Client: What is the starting design, and how does it sit? The target is a DUF4411 family protein from Actinomycetes.

Target: MYLVDSNIVINGFRTYPPDSFPSYWRAIESFVERGKFLFHEKVCEEILIHEDDKSSWLKKTVPRDCWIRRDDEIESYRAVAKWARVDRQPAYNPQEVRQFLNIADSWLVASAHAKRFTILTNETPAASKEKRIKIPDAAEAFSIPCISNLQFLRRHNLRF

Starting minibinder: SEFLEFAKKLLKFVKKSDDFKKHYDEQTQYVVVAWARDGSPILNKMIPLISAVLKALRLKNKKKAIKVLKELIKAVEAEIKRSNQ

Predicted starting complex, target first:
């Protein structure tokens, strides 16, 4: 089961415009309908704030009843927060820690840790100059698998 | 404690009106972030109550949110007193 990063949808609408790539989105929707693609409430809120075609797609494709909720994941969230604040070396800048803890990224890692999901994200590990906390780096600290959209397509032999 | 002060402010906001129902994401995030940032071992015992607060806010259940916030505040105050003895 895959826990989907918001950018898979947001950048997906740019990379695979639905008018030109209807079969791509039908495949994504099939995975959602089969319970293989899961969406955290923080991710859903990030997509909905756009108030455009991708927000409309989310409302039609992922009902609110299916959203992964944060209210039963707070123990894992605290572990992720402790890692970001204290355990990771070298230390992150406190401003970057606060940002990470306030966006969907930290909850994706917490939910995947609590429920053993694979994270679907195109984020890559931080390069040497990157100061932000990246999803793959946080996920590795908790032995959580991350795969890219391309790796997902290849793994499932999806063609468009 | 910063978490205790935030929990008390949230209780007042919930009691004042139904406006809390429009602010679920912000309110739940601040409760969880304040709790996680505190790091105190005494707050480890509060996980079930914090989860209950988040669920009550998500379901927009005013009566339940007031009840579990009062229980959370009381439990945190009791643990703070115990740790100071």
């Amino acid at each position: 089961m895959y826990l989907v990063d918001s950018n898979i949808v947001i950048n997906g609408f740019r990379t695979y415009p639905p008018d030109s790539f209807p079969s791509y989105w039908r495949a994504i929707e099939s995975f959602v309908e089969r319970g293989k693609f899961l969406f955290h409430e923080k991710v859903c809120e990030e997509i909905l704030i756009h108030e455009d075609d991708k927000s409309s797609w989310l409302k039609k494709t992922v009902p609110r009843d299916c959203w992964i909720r944060r209210d039963d994941e707070i123990e894992s969230y605290r572990a992720v927060a402790k890692w970001a604040r204290v355990d990771r070396q070298p230390a992150y800048n406190p401003q970057e820690v606060r940002q990470f803890l306030n966006i969907a990224d930290s909850w994706l890692v917490a939910s995947a840790h609590a429920k053993r999901f694979t994270i679907l994200t195109n984020e890559t590990p931080a390069a040497s100059k990157e100061k932000r906390i990246k999803i793959p780096d946080a996920a590795e600290a908790f032995s959580i698998p991350c795969i890219s959209n391309l790796q997902f397509l290849r793994r499932h032999n999806l063609r468009f | 404690s910063e978490f205790l002060e935030f929990a008390k402010k949230l209780l007042k906001f919930v009691k004042k009106s139904d406006d809390f129902k429009k602010h679920y994401d912000e309110q739940t995030q601040y409760v969880v972030v304040a709790w996680a940032r505190d790091g105190s071992p005494i707050l480890n015992k509060m996980i079930p109550l914090i989860s209950a607060v988040l669920k009550a806010l998500r379901l927009k259940n005013k009566k339940k949110a007031i009840k579990v916030l009062k229980e959370l505040i009381k439990a945190v105050e009791a643990e703070i007193k115990r740790s100071n003895q």

Consultant: It docks through its second and third helices and their connecting loop. Binder Val32, Trp35, Ala36, Ile47 and Ile50 cover a patch formed by target Ile74, Tyr77, Arg78 and Trp107, while binder Leu54, Lys55 and Arg58 gather around target Asp71. All structures and binding effects here are computed, not measured.

Client: Taking this binder as the baseline, what's the predicted effect of leucine 54 to glutamine?

Consultant: Strongly negative. Leu54 rests against target Asp71, and the mutant has no reliably modelled pose. A nonpolar side chain may be needed to seat the third helix.

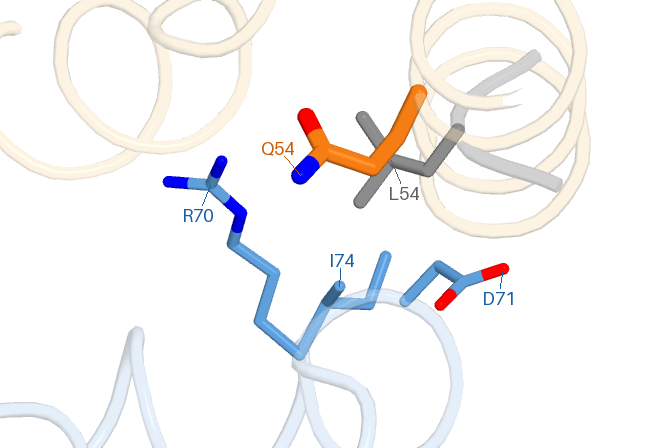
Leucine 54 to glutamine, with the old side chain gray, the new one orange, and target Arg70, Asp71 and Ile74 blue. The close-ups each come from a single predicted structure, whose polar contacts are dashed; the discussion ignores those that don't recur across predictions.

Client: Would the valine 31 to leucine mutant bind better or worse?

Consultant: Better, by prediction, so it becomes the baseline. Neither residue keeps contact with the target, but binder Val33 now meets target Leu101. The larger side chain may help indirectly by settling the second helix.

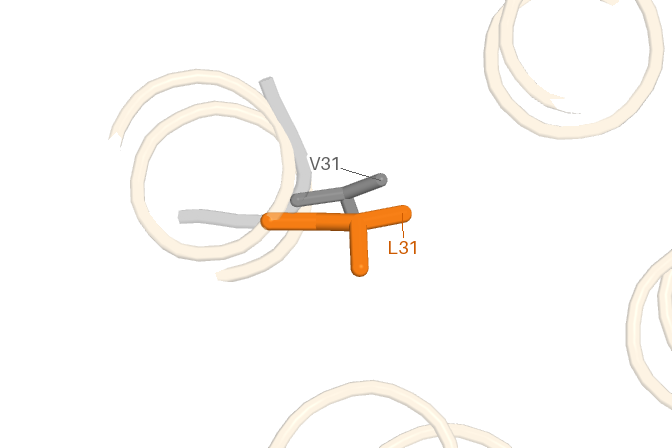
Valine 31 to leucine, with no target residue close enough to show.

Client: Which way would leucine 69 to valine move binding?

Consultant: It is predicted to stay put. This fourth-helix position has no lasting target contact either way. Binder Gln29 loses hydrogen bonds to target Tyr77 and Trp107, while binder Trp35 gains a backbone bond to target Arg78.

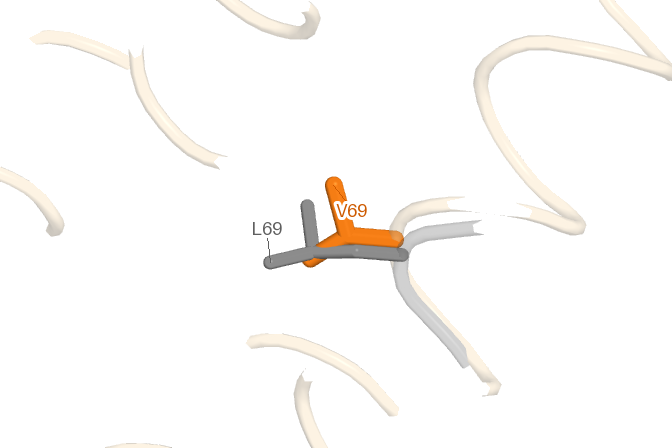
Leucine 69 to valine, with no target residue nearby.

Client: Explain what asparagine 44 to aspartate does.

Consultant: It leaves predicted binding about unchanged. A hydrogen bond to target Arg78 becomes a salt bridge, whose attraction may be offset by the cost of stripping water from the charges.

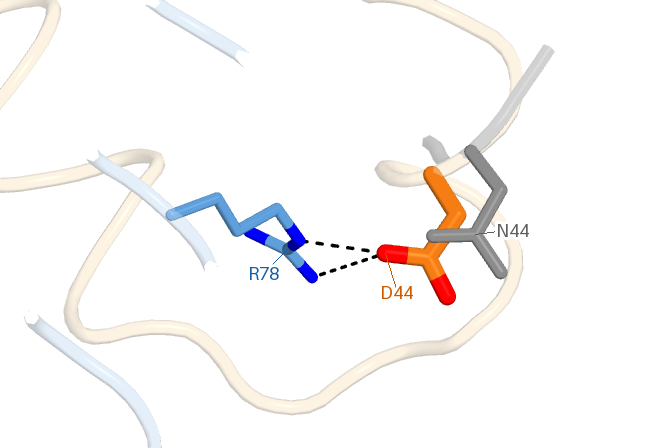
Asparagine 44 to aspartate, beside target Arg78.

Client: What's the expected effect of lysine 60 to glycine?

Consultant: Neutral. Neither loop residue engages the target steadily, so the side chain seems dispensable.

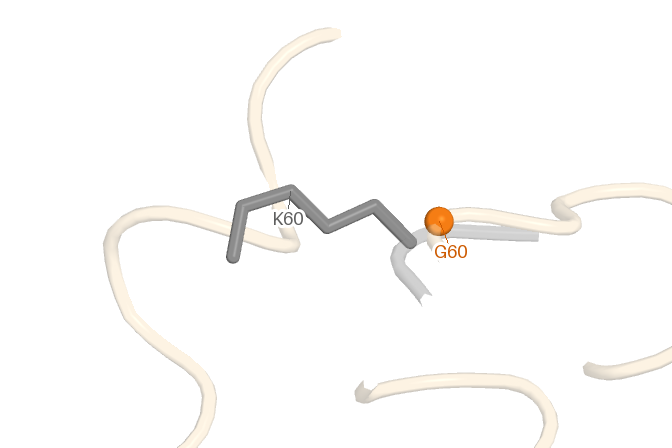
Lysine 60 to glycine, with no target residue in range.

Client: Would alanine 36 to valine beat the baseline?

Consultant: No, it is predicted to bind worse. Ala36 nestles against target Tyr77 and Arg78, whereas valine meets target Ala81 and Lys82, and binder Gln29 loses hydrogen bonds. The branched side chain probably doesn't fit the original spot.

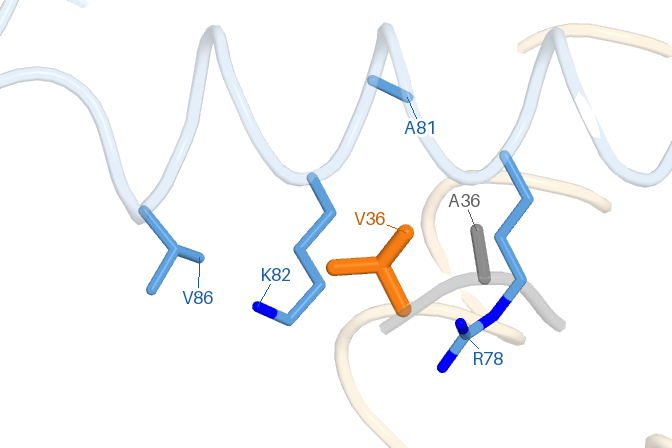
Alanine 36 to valine near target Arg78, Ala81 and Lys82, with the old binder overlaid on the new pose.

Client: In what direction, if any, would leucine 43 to glutamine move binding?

Consultant: Downward, in the prediction. Both only graze target Arg78, but binder Val33 and Trp35 lose their packing on target Leu101 and Ile74, respectively. Leucine may brace the binder's contact surface.

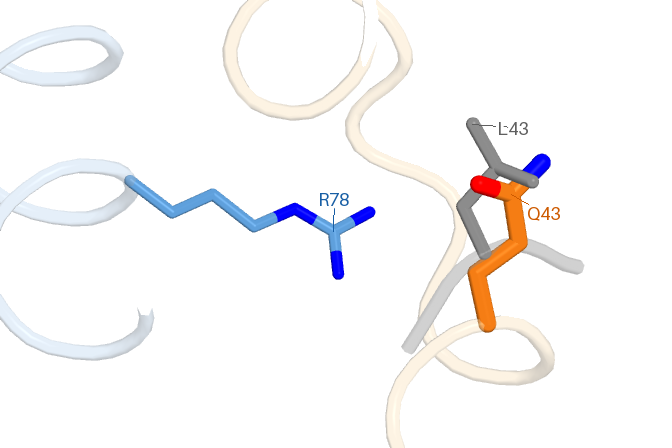
Leucine 43 to glutamine, beside target Arg78.

Client: What does serine 40 to glutamate do?

Consultant: It severely impairs predicted binding. Ser40 makes a backbone hydrogen bond with target Arg78, which glutamate merely brushes despite its opposite charge. Binder Ala36 and Ile47 also lose packing. The loop's shape seems to matter more than charge.

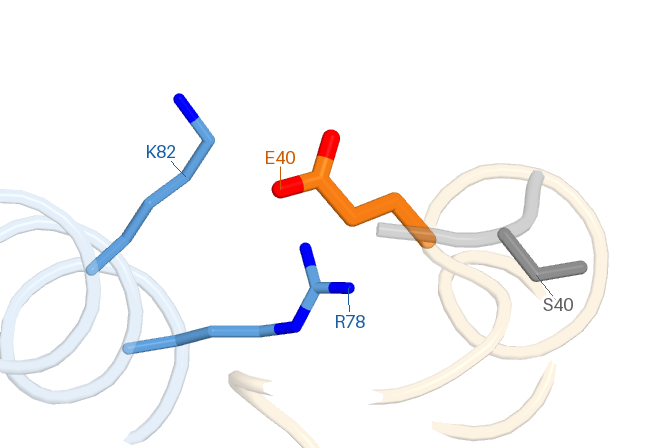
Serine 40 to glutamate near target Arg78 and Lys82, with the old binder overlaid on the new pose.

Client: What's the effect of lysine 55 to asparagine?

Consultant: Very negative, as computed. Lys55 lies against target Asp71, and with asparagine no dependable pose emerges. Lysine's reach, positive charge and greater liking for helices could all contribute.

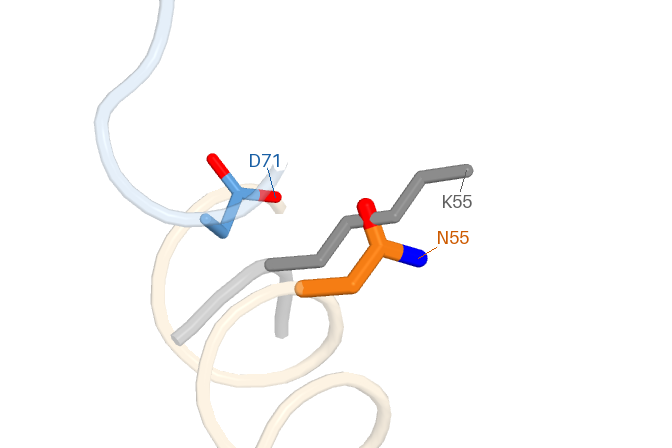
Lysine 55 to asparagine, beside target Asp71.

Client: Would arginine 37 to methionine bind better or worse?

Consultant: Better, in the model, and it becomes the baseline. Methionine keeps arginine's backbone hydrogen bond and packing with target Arg85, and also reaches target Val97, Arg98 and Leu101. A flexible, uncharged chain plausibly suits these greasy surfaces flanked by positive charges.

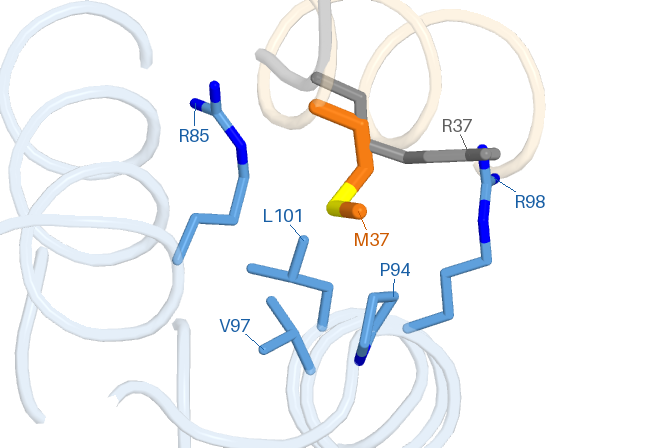
Arginine 37 to methionine, among target Arg85, Pro94, Val97, Arg98 and Leu101.

Client: Where would methionine 37 to lysine take binding?

Consultant: Sharply downward, by prediction. The pose shifts, methionine's contacts vanish, and lysine puts its charge near target Arg85, which probably repels it. The original arginine did pack there, so charge alone isn't the whole explanation.

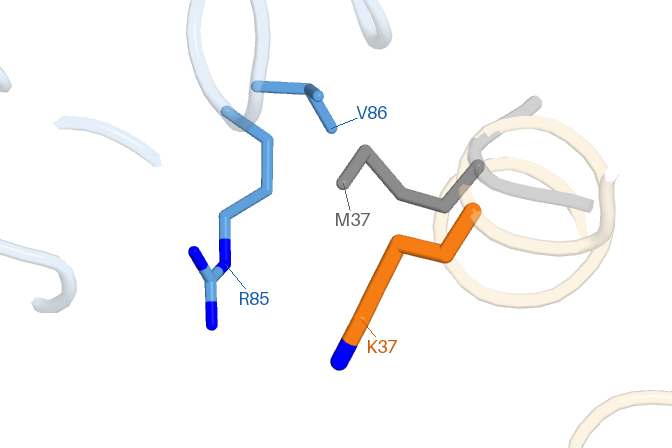
Methionine 37 to lysine near target Arg85 and Val86, with the old binder overlaid on the new pose.

Client: What does asparagine 44 to aspartate do on this baseline?

Consultant: It again leaves predicted binding much the same. A salt bridge replaces the hydrogen bond to target Arg78, and either partner seems adequate.

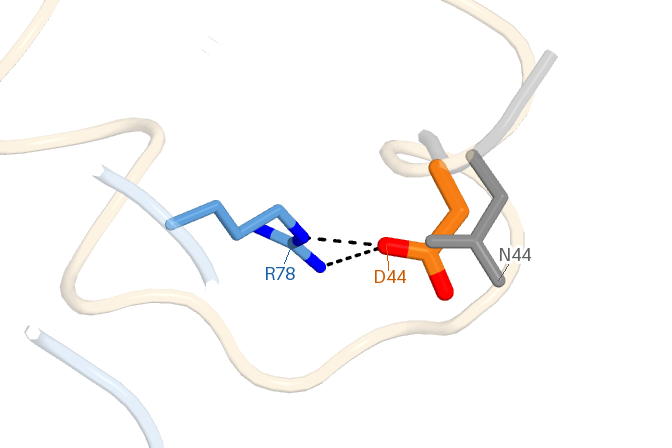
Asparagine 44 to aspartate in the Met37 binder, beside target Arg78.

Client: What's the predicted effect of arginine 58 to serine?

Consultant: Negative. Arg58 forms a salt bridge with target Asp71 and leans on target Arg69, while serine holds neither. Those contacts apparently outweigh the repulsion between the arginines.

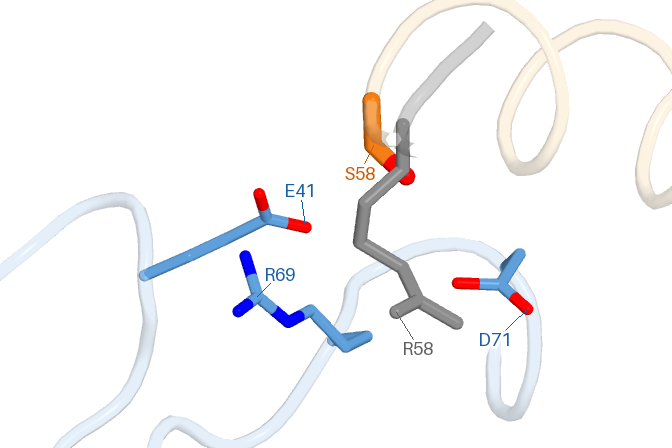
Arginine 58 to serine, near target Glu41, Arg69 and Asp71.

Client: Would leucine 54 to lysine do better or worse?

Consultant: Far worse, the prediction says. Lysine gains a salt bridge to target Asp71 and touches target Ile74, but binder Ile47 loses its contact with that isoleucine. As with glutamine, a polar tip seems a poor replacement for leucine's packing.

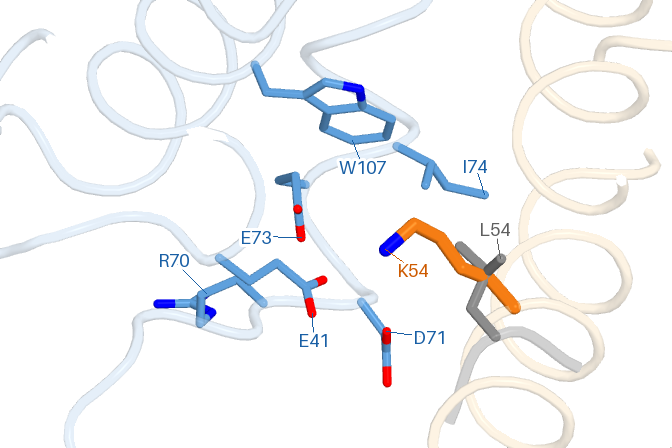
Leucine 54 to lysine, near target Arg70, Asp71 and Ile74.

Client: Which way would valine 33 to tryptophan move binding?

Consultant: Downward, as modelled. Tryptophan keeps valine's contact with target Leu101 and adds target Arg98, but binder Met37 loses its backbone bond to target Arg85. The bulky ring may nudge the helix out of place.

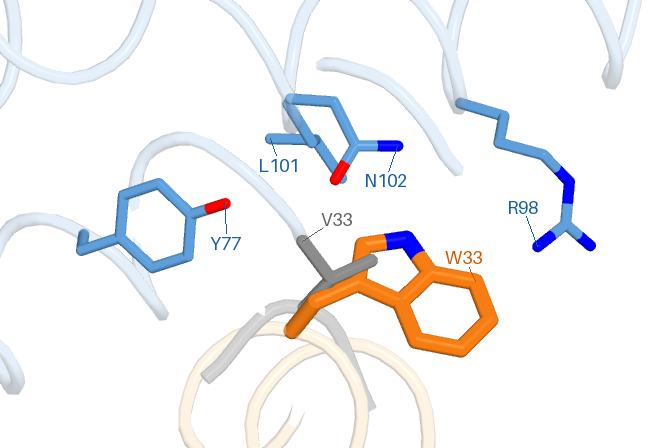
Valine 33 to tryptophan, near target Tyr77, Arg98, Leu101 and Asn102.

Client: Explain what glycine 39 to glutamine does.

Consultant: It leaves expected binding about level. Glycine hardly reaches target Arg78 and Arg85, while glutamine lies against target Arg78 and Lys82. This loop position seems to have room, but the added contact brings no clear benefit.

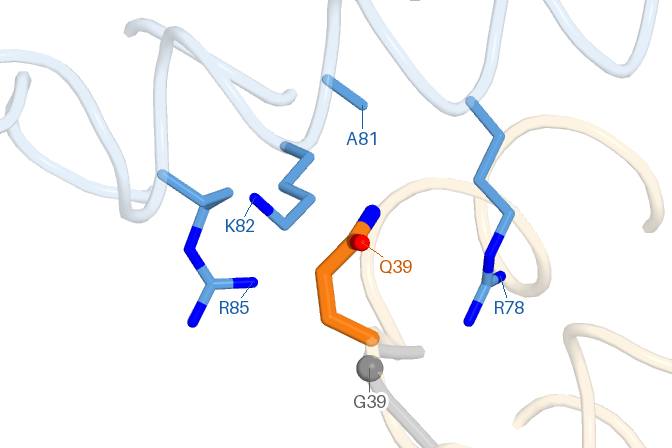
Glycine 39 to glutamine, near target Arg78, Ala81, Lys82 and Arg85.

Client: And the effect of methionine 37 to glutamine?

Consultant: Negative, by prediction. Of methionine's contacts, glutamine retains only target Leu101. It is uncharged and similar in size, which suggests methionine's advantage lies in being nonpolar.

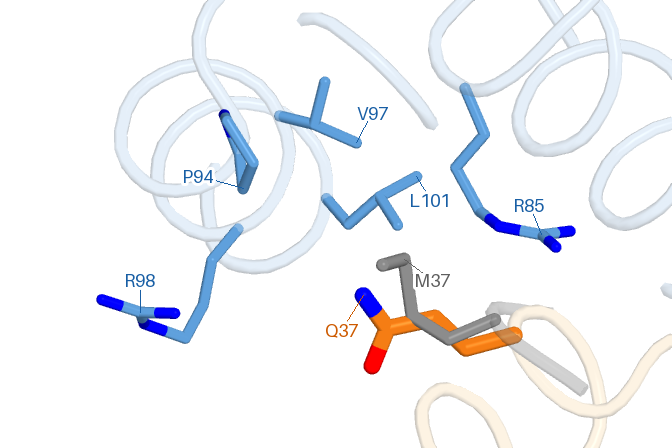
Methionine 37 to glutamine, among target Arg85, Val97, Arg98 and Leu101.

Client: Would threonine 28 to histidine bind better or worse?

Consultant: Worse, as computed. Histidine keeps threonine's hydrogen bond to target Arg70 and adds packing against it, so the contacts don't explain the decline.

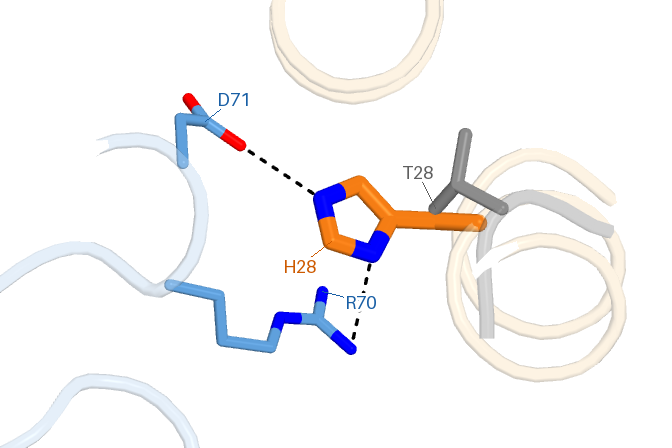
Threonine 28 to histidine, near target Arg70 and Asp71.

Client: Which design comes out best overall?

Consultant: The one carrying the substitutions valine 31 to leucine and arginine 37 to methionine. It is predicted to bind far better than the start, with a confidently modelled interface.

Final sequence: SEFLEFAKKLLKFVKKSDDFKKHYDEQTQYLVVAWAMDGSPILNKMIPLISAVLKALRLKNKKKAIKVLKELIKAVEAEIKRSNQ

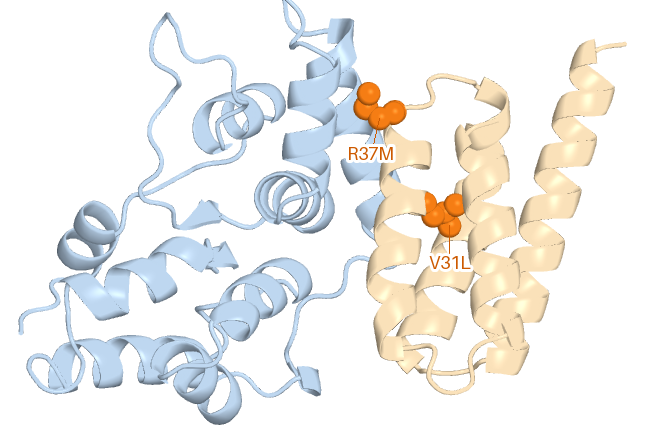
The final complex, with the target pale blue, the binder pale orange and the side chains that differ from the start as orange spheres.

Client: What does this target want from a binder?

Consultant: The predictions favor a flexible, nonpolar side chain at binder position 37, reaching target Arg85, Val97, Arg98 and Leu101, with leucine at 31 as likely indirect support. Binder Val32, Trp35, Ile47 and Ile50 supply further packing, though they are not varied here.

Around target Asp71, the preference is for nonpolar Leu54 and the long, positive Lys55 and Arg58 on the binder. Near target Arg78, it is for small Ala36 and Ser40, nonpolar Leu43, and either asparagine or aspartate at 44.

The predictions argue against extra bulk at binder positions 28, 33, 36 and 40, polar or charged residues at 37 and 54, and short replacements at 55 and 58. A new salt bridge or a larger contact area is not enough by itself to improve predicted binding.